The target is a T9SS type A sorting domain-containing protein from an Ignavibacteriaceae bacterium.

Target sequence: MRYSIPNVGAQCIVPVQLKVYDILGNEVATLVNEEKAVGYYEVEWDASRVASGVYIYRLAAGSFVSTKKMMILK

Starting nanobody, numbered sequentially along the chain: QVQLQESGGGLVQAGGSLRLSCAASGTLASDSIMGWYRQAPGKERELVAGIEGVDITIYADSVKSRFTISRDNAKNTVYLQMNSLKPEDTAVYYCAAVDDEEDVPLYWGQGTQVTVSS

Backbone model:
Amino acid sequence: MRYSIPNVGAQCIVPVQLKVYDILGNEVATLVNEEKAVGYYEVEWDASRVASGVYIYRLAAGSFVSTKKMMILK
Amino acid sequence: QVQLQESGGGLVQAGGSLRLSCAASGTLASDSIMGWYRQAPGKERELVAGIEGVDITIYADSVKSRFTISRDNAKNTVYLQMNSLKPEDTAVYYCAAVDDEEDVPLYWGQGTQVTVSS
């Protein structure tokens, strides 16, 4: 998955969480949980252990929140 | 701002067929994901079928070849054709929609009861 950390005010580094949820709201993975600078990043999610279905990535970077849908086909 | 309304549920004999419809009020992107989920008494809600756009589909193994999902973007509506129904298909069926939004991308319908008698 590609993601970006936007400029969230004057800070260059912000706390970042990138989590994956199923459509029922259950957290199924944490892909990023660290401080990061503004920029563009890529992370892989090993979905080999989850069922086919619809999942949501949720990126929280300081006060910024963004979500992205994904369908897993097996 | 998107509301989902299911219809088409009811009582049917085993081996019978039903067609569920879910109409969305409001705007969904053409590449949004819509789908059907079901919840039987005492069980967790589970995926039945999903469609991204109009042509990328997934099905739970328990319904493959019996159920067909389709979507009409002009009517903002998703359908579930359910054939060869079994008593274990008895559940409340929920429509869901997911879009790439900045905050809350997920919408659910109120559910429609499907009951399959033996």
């Amino acid at each position: 998955m590609r993601y970006s950390i936007p400029n969230v005010g004057a800070q260059c580094i912000v706390p970042v969480q990138l989590k994956v949820y199923d459509i029922l709201g259950n957290e199924v993975a944490t892909l990023v949980n660290e401080e990061k600078a503004v920029g563009y990043y890529e992370v892989e999610w090993d979905a080999s252990r989850v069922a086919s279905g619809v999942y949501i990535y949720r990126l929280a970077a300081g006060s910024f929140v963004s979500t992205k849908k994904m369908m897993i086909l097996k | 701002q998107v509301q989902l309304q299911e219809s088409g549920g009811g009582l049917v004999q085993a081996g019978g067929s039903l067609r569920l419809s879910c109409a969305a009020s409001g705007t969904l992107a053409s590449d949004s994901i819509m789908g059907w989920y079901r919840q039987a008494p005492g069980k967790e809600r589970e995926l039945v079928a999903g469609i991204e756009g109009v042509d990328i589909t997934i099905y739970a193994d328990s319904v493959k070849s019996r159920f067909t999902i389709s979507r009409d973007n002009a009517k903002n509506t998703v359908y579930l054709q359910m054939n060869s129904l079994k008593p274990e298909d008895t559940a409340v069926y929920y429509c869901a929609a997911v879009d790439d939004e900045e905050d809350v991308p997920l919408y659910w319908g109120q559910g429609t009861q499907v009951t399959v008698s033996s």

All structures and binding effects here are computed, not measured, and may be mistaken.

## Candidate 1: Pro105Lys

The first swap, Pro105Lys, replaces a proline in the binder's CDR3 that rests against target Ile56. Computed binding goes up sharply, making this the incumbent, the design that later swaps build on.

Lys105 has no lasting partner itself. Instead, binder Asp103 and the Val104 backbone gain hydrogen bonds to target Thr67, replacing one from binder Glu101. Binder Ile56 also reaches target Leu73, while binder Val98 leaves target Ile56. Removing the rigid proline probably lets the loop settle along the target's strand.

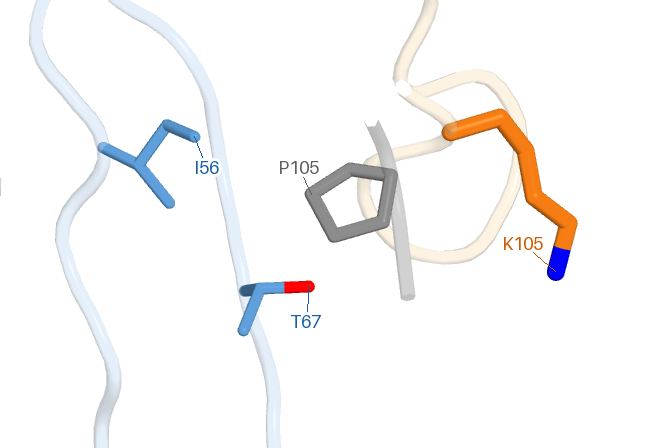
Pro105Lys with target Ile56 and Thr67, showing the old side chain in gray, the new one in orange and target residues in blue. Here and below, any dashes link polar atoms that lie close in one sampled model; the discussion ignores those that don't recur across predictions.

## Candidate 2: Glu52Leu and Glu102Asp

Glu52Leu replaces a CDR2 residue that forms a salt bridge with target Lys69 and lies against target Met71. Glu102Asp shortens a CDR3 residue that only grazes target Thr67 and Lys68. Computed binding is about level, so the incumbent stays.

Leu52 keeps the methionine contact without the salt bridge, and Asp102 remains peripheral. That bridge looks dispensable.

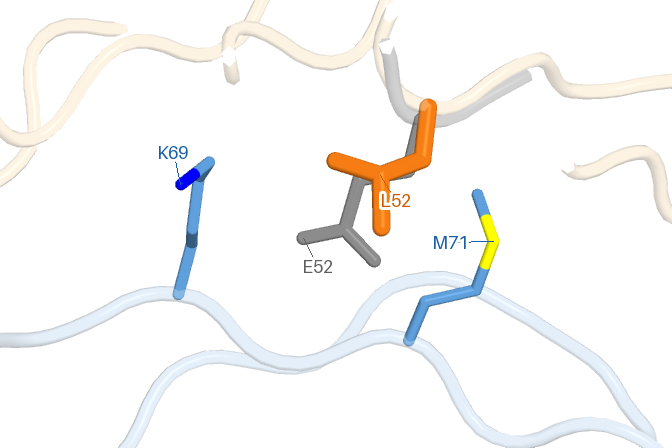
Glu52Leu beside target Lys69 and Met71.

## Candidate 3: Gly50His and Asp103Ser

Gly50His adds a side chain at a CDR2 position with no stable contact, and Asp103Ser replaces the CDR3 residue bonded to the backbone of target Thr67. The modelled interface deteriorates greatly.

His50 reaches target Val54, but Ser103 loses the hydrogen bond. In the binder's framework, Tyr37 gains target Leu24 and Trp108 loses target Ile23. Either a loosened CDR3 or crowding by histidine could be responsible.

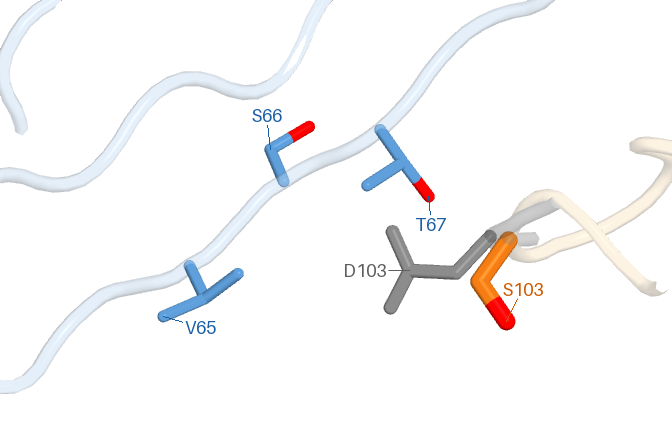
Asp103Ser alongside target Val65, Ser66 and Thr67.

## Candidate 4: Thr57Pro

Thr57Pro alters a CDR2 residue at the fringe of target Met71 and Leu73. Predicted binding hardly moves, and the swap is not kept.

Pro57 just brushes the leucine, and binder Ile58 loses touch with target Ser52. Position 57 seems to contribute little directly.

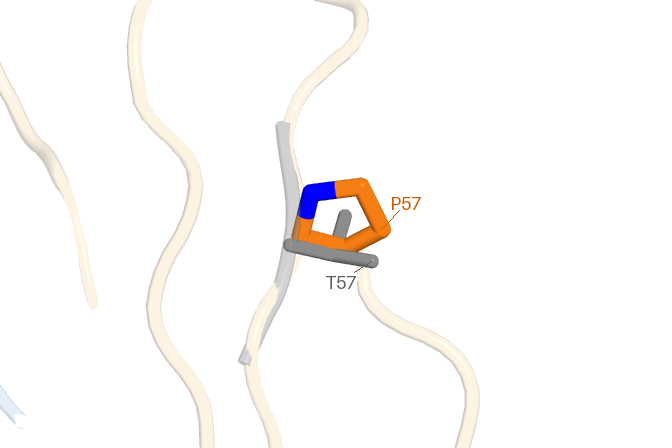
Thr57Pro, with no target residue near enough to draw.

## Candidate 5: Ile58Lys

Binder Ile58, in CDR2, covers target Ser52, Gly53, Met71 and Leu73. Ile58Lys is predicted to impair binding severely.

The binder can no longer be placed reliably, so its new contacts are unknown. A likely cause is the cost of burying a charge on a mostly nonpolar patch.

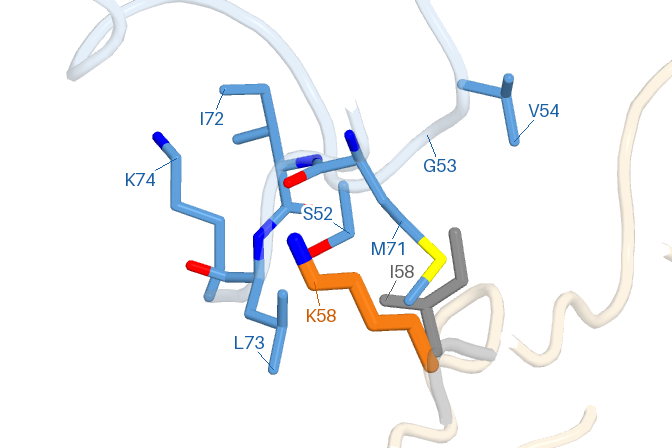
Ile58Lys laid onto the earlier design's pose, near target Ser52, Gly53, Met71 and Leu73.

## Candidate 6: Ile58Met and Ala96Tyr

Ile58Met changes the residue covering that same patch, while Ala96Tyr enlarges a CDR3 residue that scarcely reaches target Ile23. The modelled interface is essentially as good as before, and the incumbent stands.

Met58 keeps all of isoleucine's partners, Tyr96 meets target Ile23 and Val54, and binder Tyr37 adds target Leu24. Both swaps appear to be accommodated, though the extra contact brings no net gain.

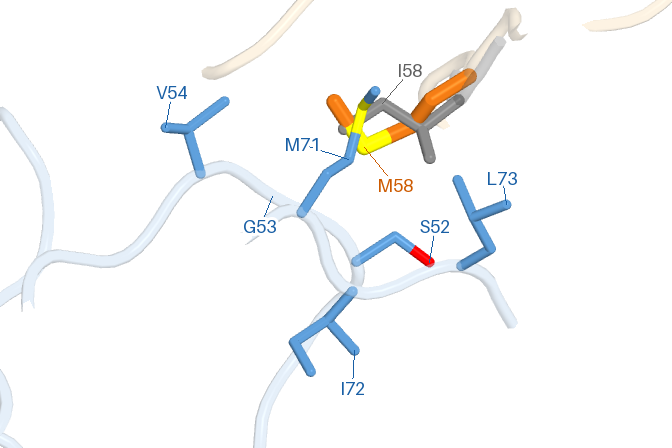
Ile58Met among target Ser52, Gly53, Met71 and Leu73.

## Candidate 7: Glu52Ile

Glu52Ile replaces the glutamate that pairs with target Lys69 and touches target Met71. Computed binding goes down steeply.

Ile52 retains only the methionine contact. So did leucine, which was tolerated in candidate 2, so the contacts don't explain the drop. Isoleucine branches closer to the backbone and may fit this spot poorly.

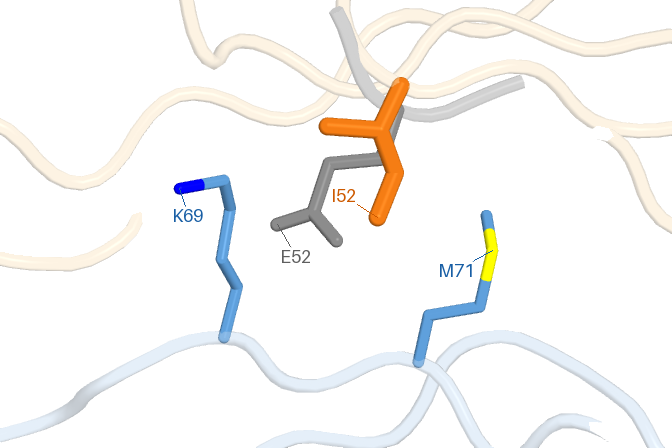
Glu52Ile with target Lys69 and Met71.

## Candidate 8: Ile33Glu and Leu106Met

Ile33Glu puts a charge in CDR1, where isoleucine sits against target Val54, Lys69 and Met71. Leu106Met changes a CDR3 contact with target Ile23. Together they are predicted to impair binding.

Glu33 keeps those neighbours and adds a salt bridge to the lysine. Met106 extends to target Ile56, and binder Val98 gains target Val54. Stripping water from a carboxylate between nonpolar residues may cost more than these additions return, although neither swap is tested alone.

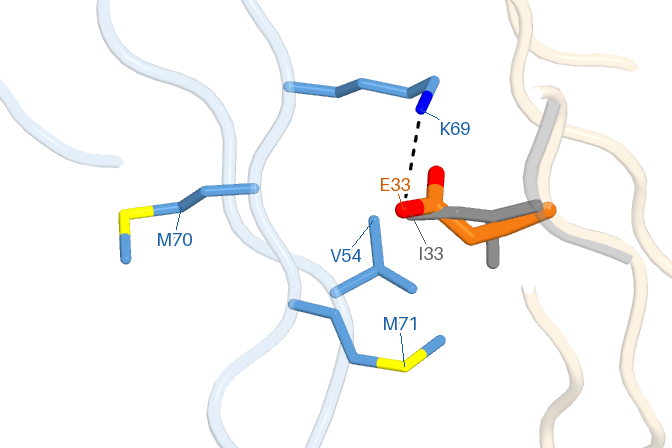
Ile33Glu facing target Val54, Lys69, Met70 and Met71.

## Candidate 9: Ile33Leu

Ile33Leu moves a single branch in the side chain that meets target Val54, Lys69 and Met71. The modelled interface deteriorates markedly.

Leu33 touches the same residues, so no lost partner accounts for this. The site probably depends on isoleucine's exact shape as well as its hydrophobicity.

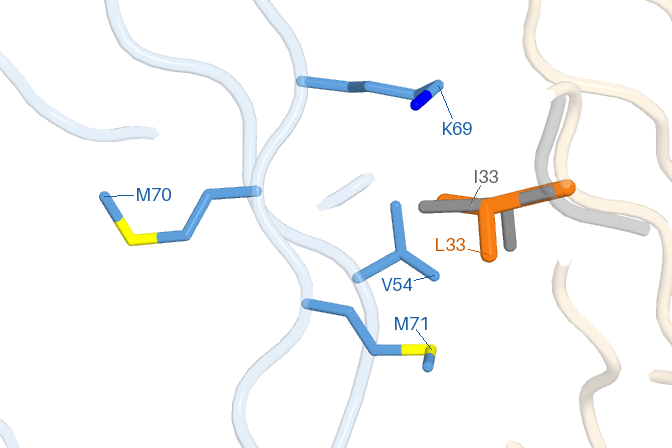
Ile33Leu next to target Val54, Lys69, Met70 and Met71.

## Candidate 10: Ile51Trp and Glu52Trp

Ile51Trp and Glu52Trp change adjacent CDR2 residues. The first only skims target Met71, while the second leans on it and pairs with target Lys69. Computed binding goes down heavily.

No dependable binding geometry emerges. Two large rings may overfill the space or distort CDR2, and their effects can't be separated.

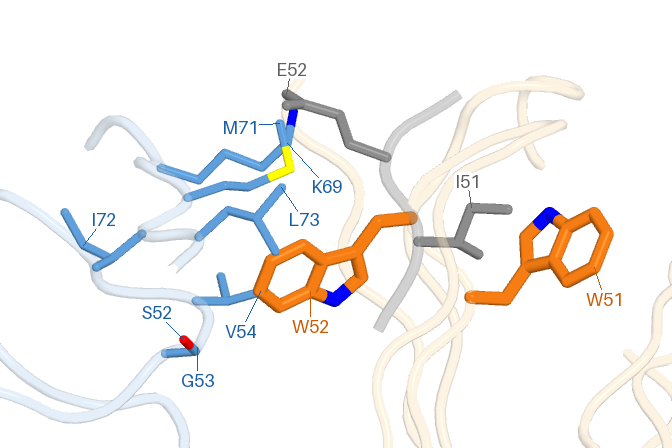
Ile51Trp and Glu52Trp with nearby target residues, including Val54, Lys69, Met71 and Leu73.

## Candidate 11: Thr57Ser

Thr57Ser trims a methyl group from the residue bordering target Met71 and Leu73. Computed binding holds steady, and the incumbent is retained.

Ser57 is just as marginal a contact. As with proline, the position is probably too peripheral to matter much.

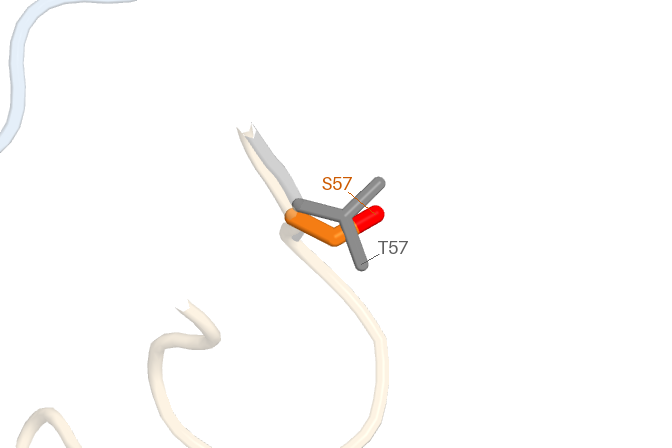
Thr57Ser, with no target residue within drawing range.

## Candidate 12: Glu52Asp and Leu106Ile

Glu52Asp shortens the acid that contacts target Lys69 and Met71, and Leu106Ile reshapes the residue on target Ile23. The pair is predicted to improve binding, and both swaps join Lys105 in the new incumbent.

Asp52 stays on the methionine but gives up the salt bridge. Ile106 spans target Ile23 and Ile56, while binder Ile56 loses target Leu73. Broader nonpolar packing at 106, a more compact residue at 52, or both could explain the gain.

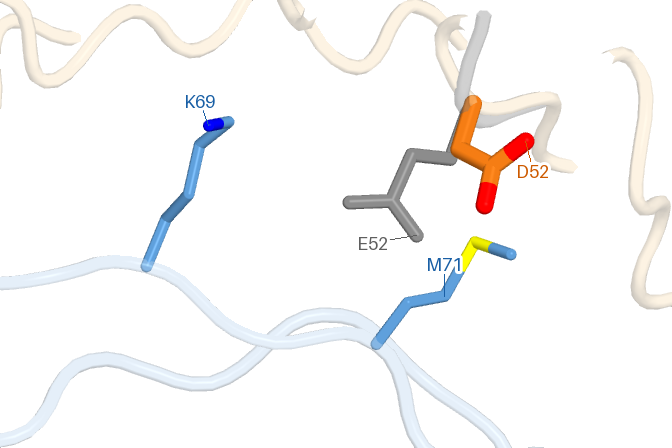
Glu52Asp near target Lys69 and Met71.

## Candidate 13: Ser32Gln and Asp52Glu

Ser32Gln lengthens a CDR1 residue in glancing contact with target Lys69, and Asp52Glu restores the original residue beside target Met71. The modelled interface deteriorates sharply.

Gln32 remains marginal, and Glu52 touches the methionine without recovering its salt bridge. Binder Ile56 regains target Leu73, but binder Asp31 loses its own bridge to target Lys69. Disturbance around that lysine is a plausible cause, and either swap could produce it.

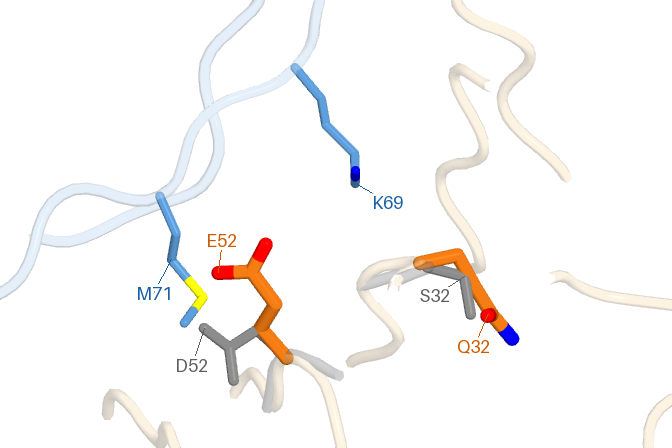
Ser32Gln and Asp52Glu around target Lys69 and Met71.

## Candidate 14: Val98Trp

Binder Val98, in CDR3, nestles against target Ile23 and Lys69. With Val98Trp, computed binding goes down by a wide margin.

The complex is too uncertain to read contacts from. Most likely a space suited to valine cannot hold an indole ring.

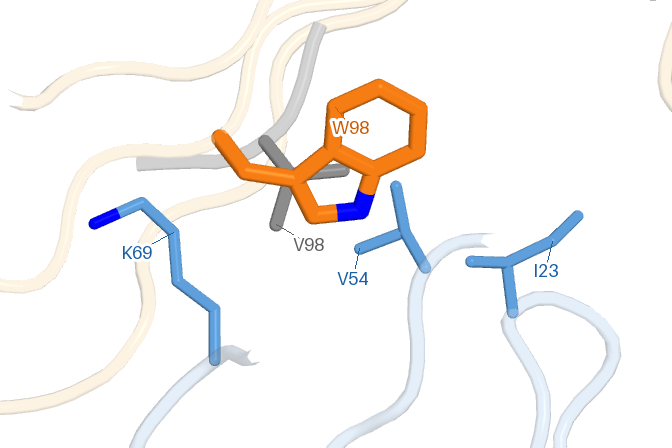
Val98Trp with target Ile23, Val54 and Lys69.

## Candidate 15: Ile56Phe and Asp100Gln

Ile56Phe enlarges a CDR2 residue on target Met71. Asp100Gln neutralizes a CDR3 residue that lies along target Lys68 and Lys69, making a salt bridge to the latter and a hydrogen bond to its backbone. The combination is predicted to impair binding greatly.

Phe56 adds target Leu73, and Gln100 keeps everything except the salt bridge. The lost charge pair is the likelier cause, though the phenylalanine may contribute.

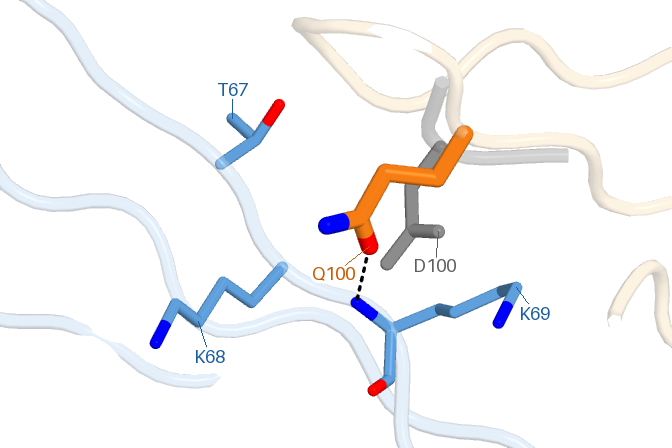
Asp100Gln along target Thr67, Lys68 and Lys69.

## Candidate 16: Ile58Ser

Ile58Ser puts a small polar residue where isoleucine spans target Ser52, Gly53, Met71 and Leu73. The modelled interface deteriorates severely.

Ser58 reaches only the methionine. Binder Ile56 picks up target Leu73, but that apparently cannot make up for leaving much of the patch uncovered.

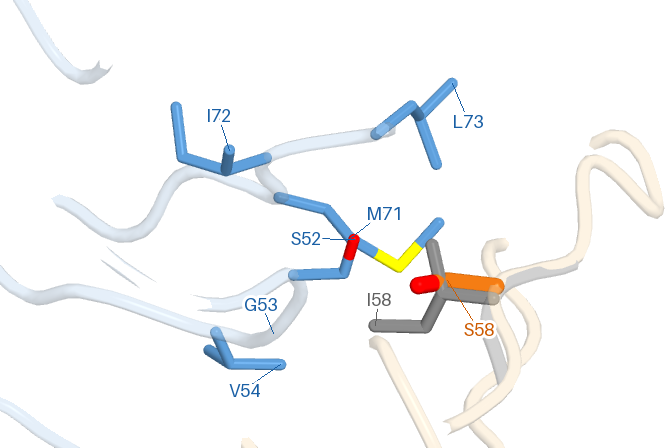
Ile58Ser opposite target Ser52, Gly53, Met71 and Leu73.

## Candidate 17: Asp52Asn

Asp52Asn removes the charge from the residue against target Met71 while preserving its size. Predicted binding is practically unchanged, so aspartate stays.

Asn52 makes the same contact, which suggests that shape matters more than charge here.

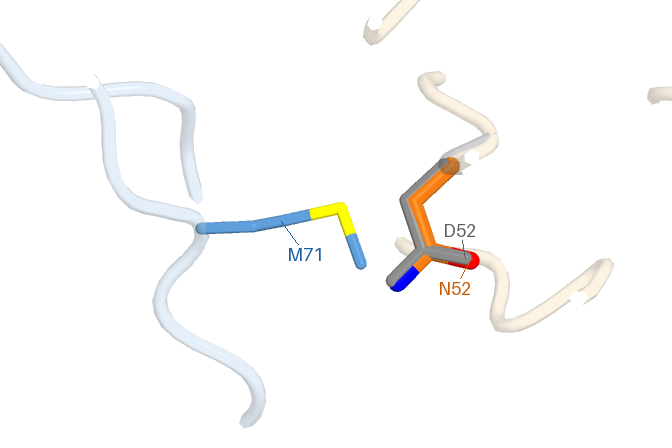
Asp52Asn beside target Met71.

## Candidate 18: Val104Asn and Ile106Trp

Val104Asn changes a CDR3 residue that touches target Ile56, Thr67, Lys68 and Lys69, with a backbone hydrogen bond to the threonine. Ile106Trp enlarges the residue on target Ile23 and Ile56. Computed binding goes down drastically.

Asn104 retains only its backbone bond, and binder Asp103 loses its bond to target Thr67. Trp106 keeps its partners and bonds to the backbone of target Ile23, while binder Ile56 gains target Leu73. The loop's weaker hold on the strand probably outweighs those gains, whichever swap causes it.

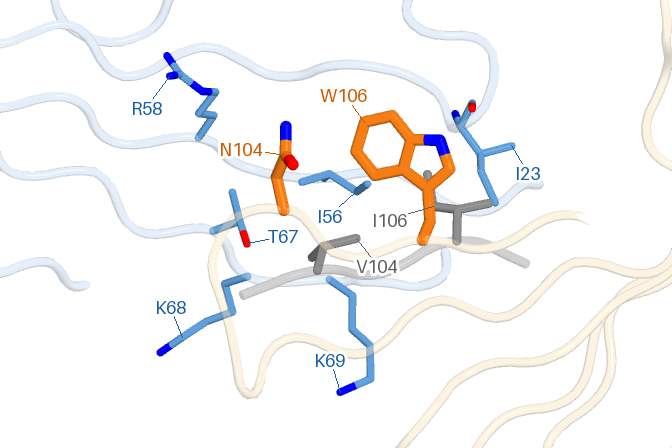
Val104Asn and Ile106Trp with target residues including Ile23, Ile56, Thr67 and Lys69.

## Candidate 19: Ile58Phe

Ile58Phe brings an aromatic ring to the position over target Ser52, Gly53, Met71 and Leu73. Computed binding stays about the same, leaving the incumbent in place.

Phe58 keeps those contacts, and both it and binder Val98 gain target Val54. The patch seems to accept a larger hydrophobe without rewarding it.

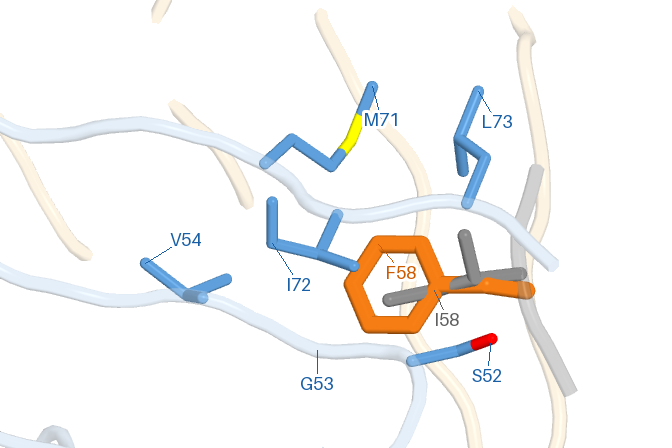
Ile58Phe against target Ser52, Gly53, Val54, Met71 and Leu73.

## The resulting design

The best design overall is candidate 12, which carries Glu52Asp, Pro105Lys and Leu106Ile. Together these are predicted to improve binding greatly over the start, with moderate confidence in the modelled interface.

Final sequence: QVQLQESGGGLVQAGGSLRLSCAASGTLASDSIMGWYRQAPGKERELVAGIDGVDITIYADSVKSRFTISRDNAKNTVYLQMNSLKPEDTAVYYCAAVDDEEDVKIYWGQGTQVTVSS

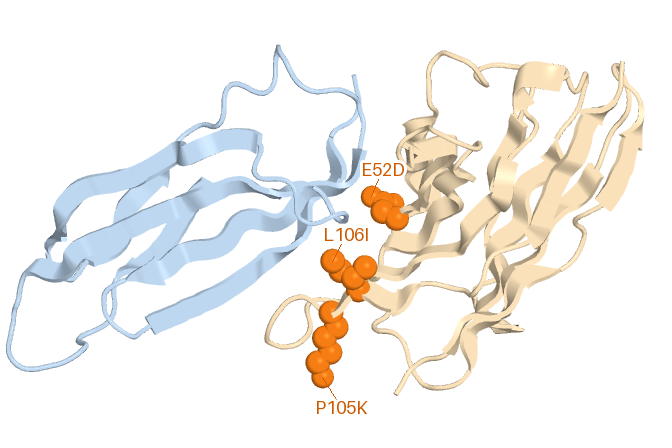
The whole final complex, with the target in pale blue, the binder in pale orange and side chains that differ from the start as orange spheres.

## What this target wants

The predictions favor well-fitted nonpolar side chains around the target's hydrophobic surface. That means isoleucine at binder position 33 against target Val54 and Met71, and a sizeable hydrophobe at 58 (isoleucine, methionine or phenylalanine) over target Met71 and Leu73. Binder Val98 and Ile106 cover target Ile23, and the untested framework residues Tyr37, Arg45 and Trp108 complete the packing around target Ile23 and Leu24.

On the polar side, the favored design engages target Lys69 with binder Asp31 and Asp100, and holds target Thr67 with binder Asp103 and Val104, an arrangement that appears when lysine replaces proline at 105. Binder position 52 does well with a compact aspartate or asparagine and needs no salt bridge, while 57 tolerates change.

The predictions argue against lysine or serine at binder position 58, leucine at 33, isoleucine at 52 and tryptophan at 98. Paired swaps also caution, less directly, against a charge at 33, tryptophans at 51 and 52, neutralizing 100, or disturbing 103 and 104. Added contacts alone are a poor guide to computed binding on this target.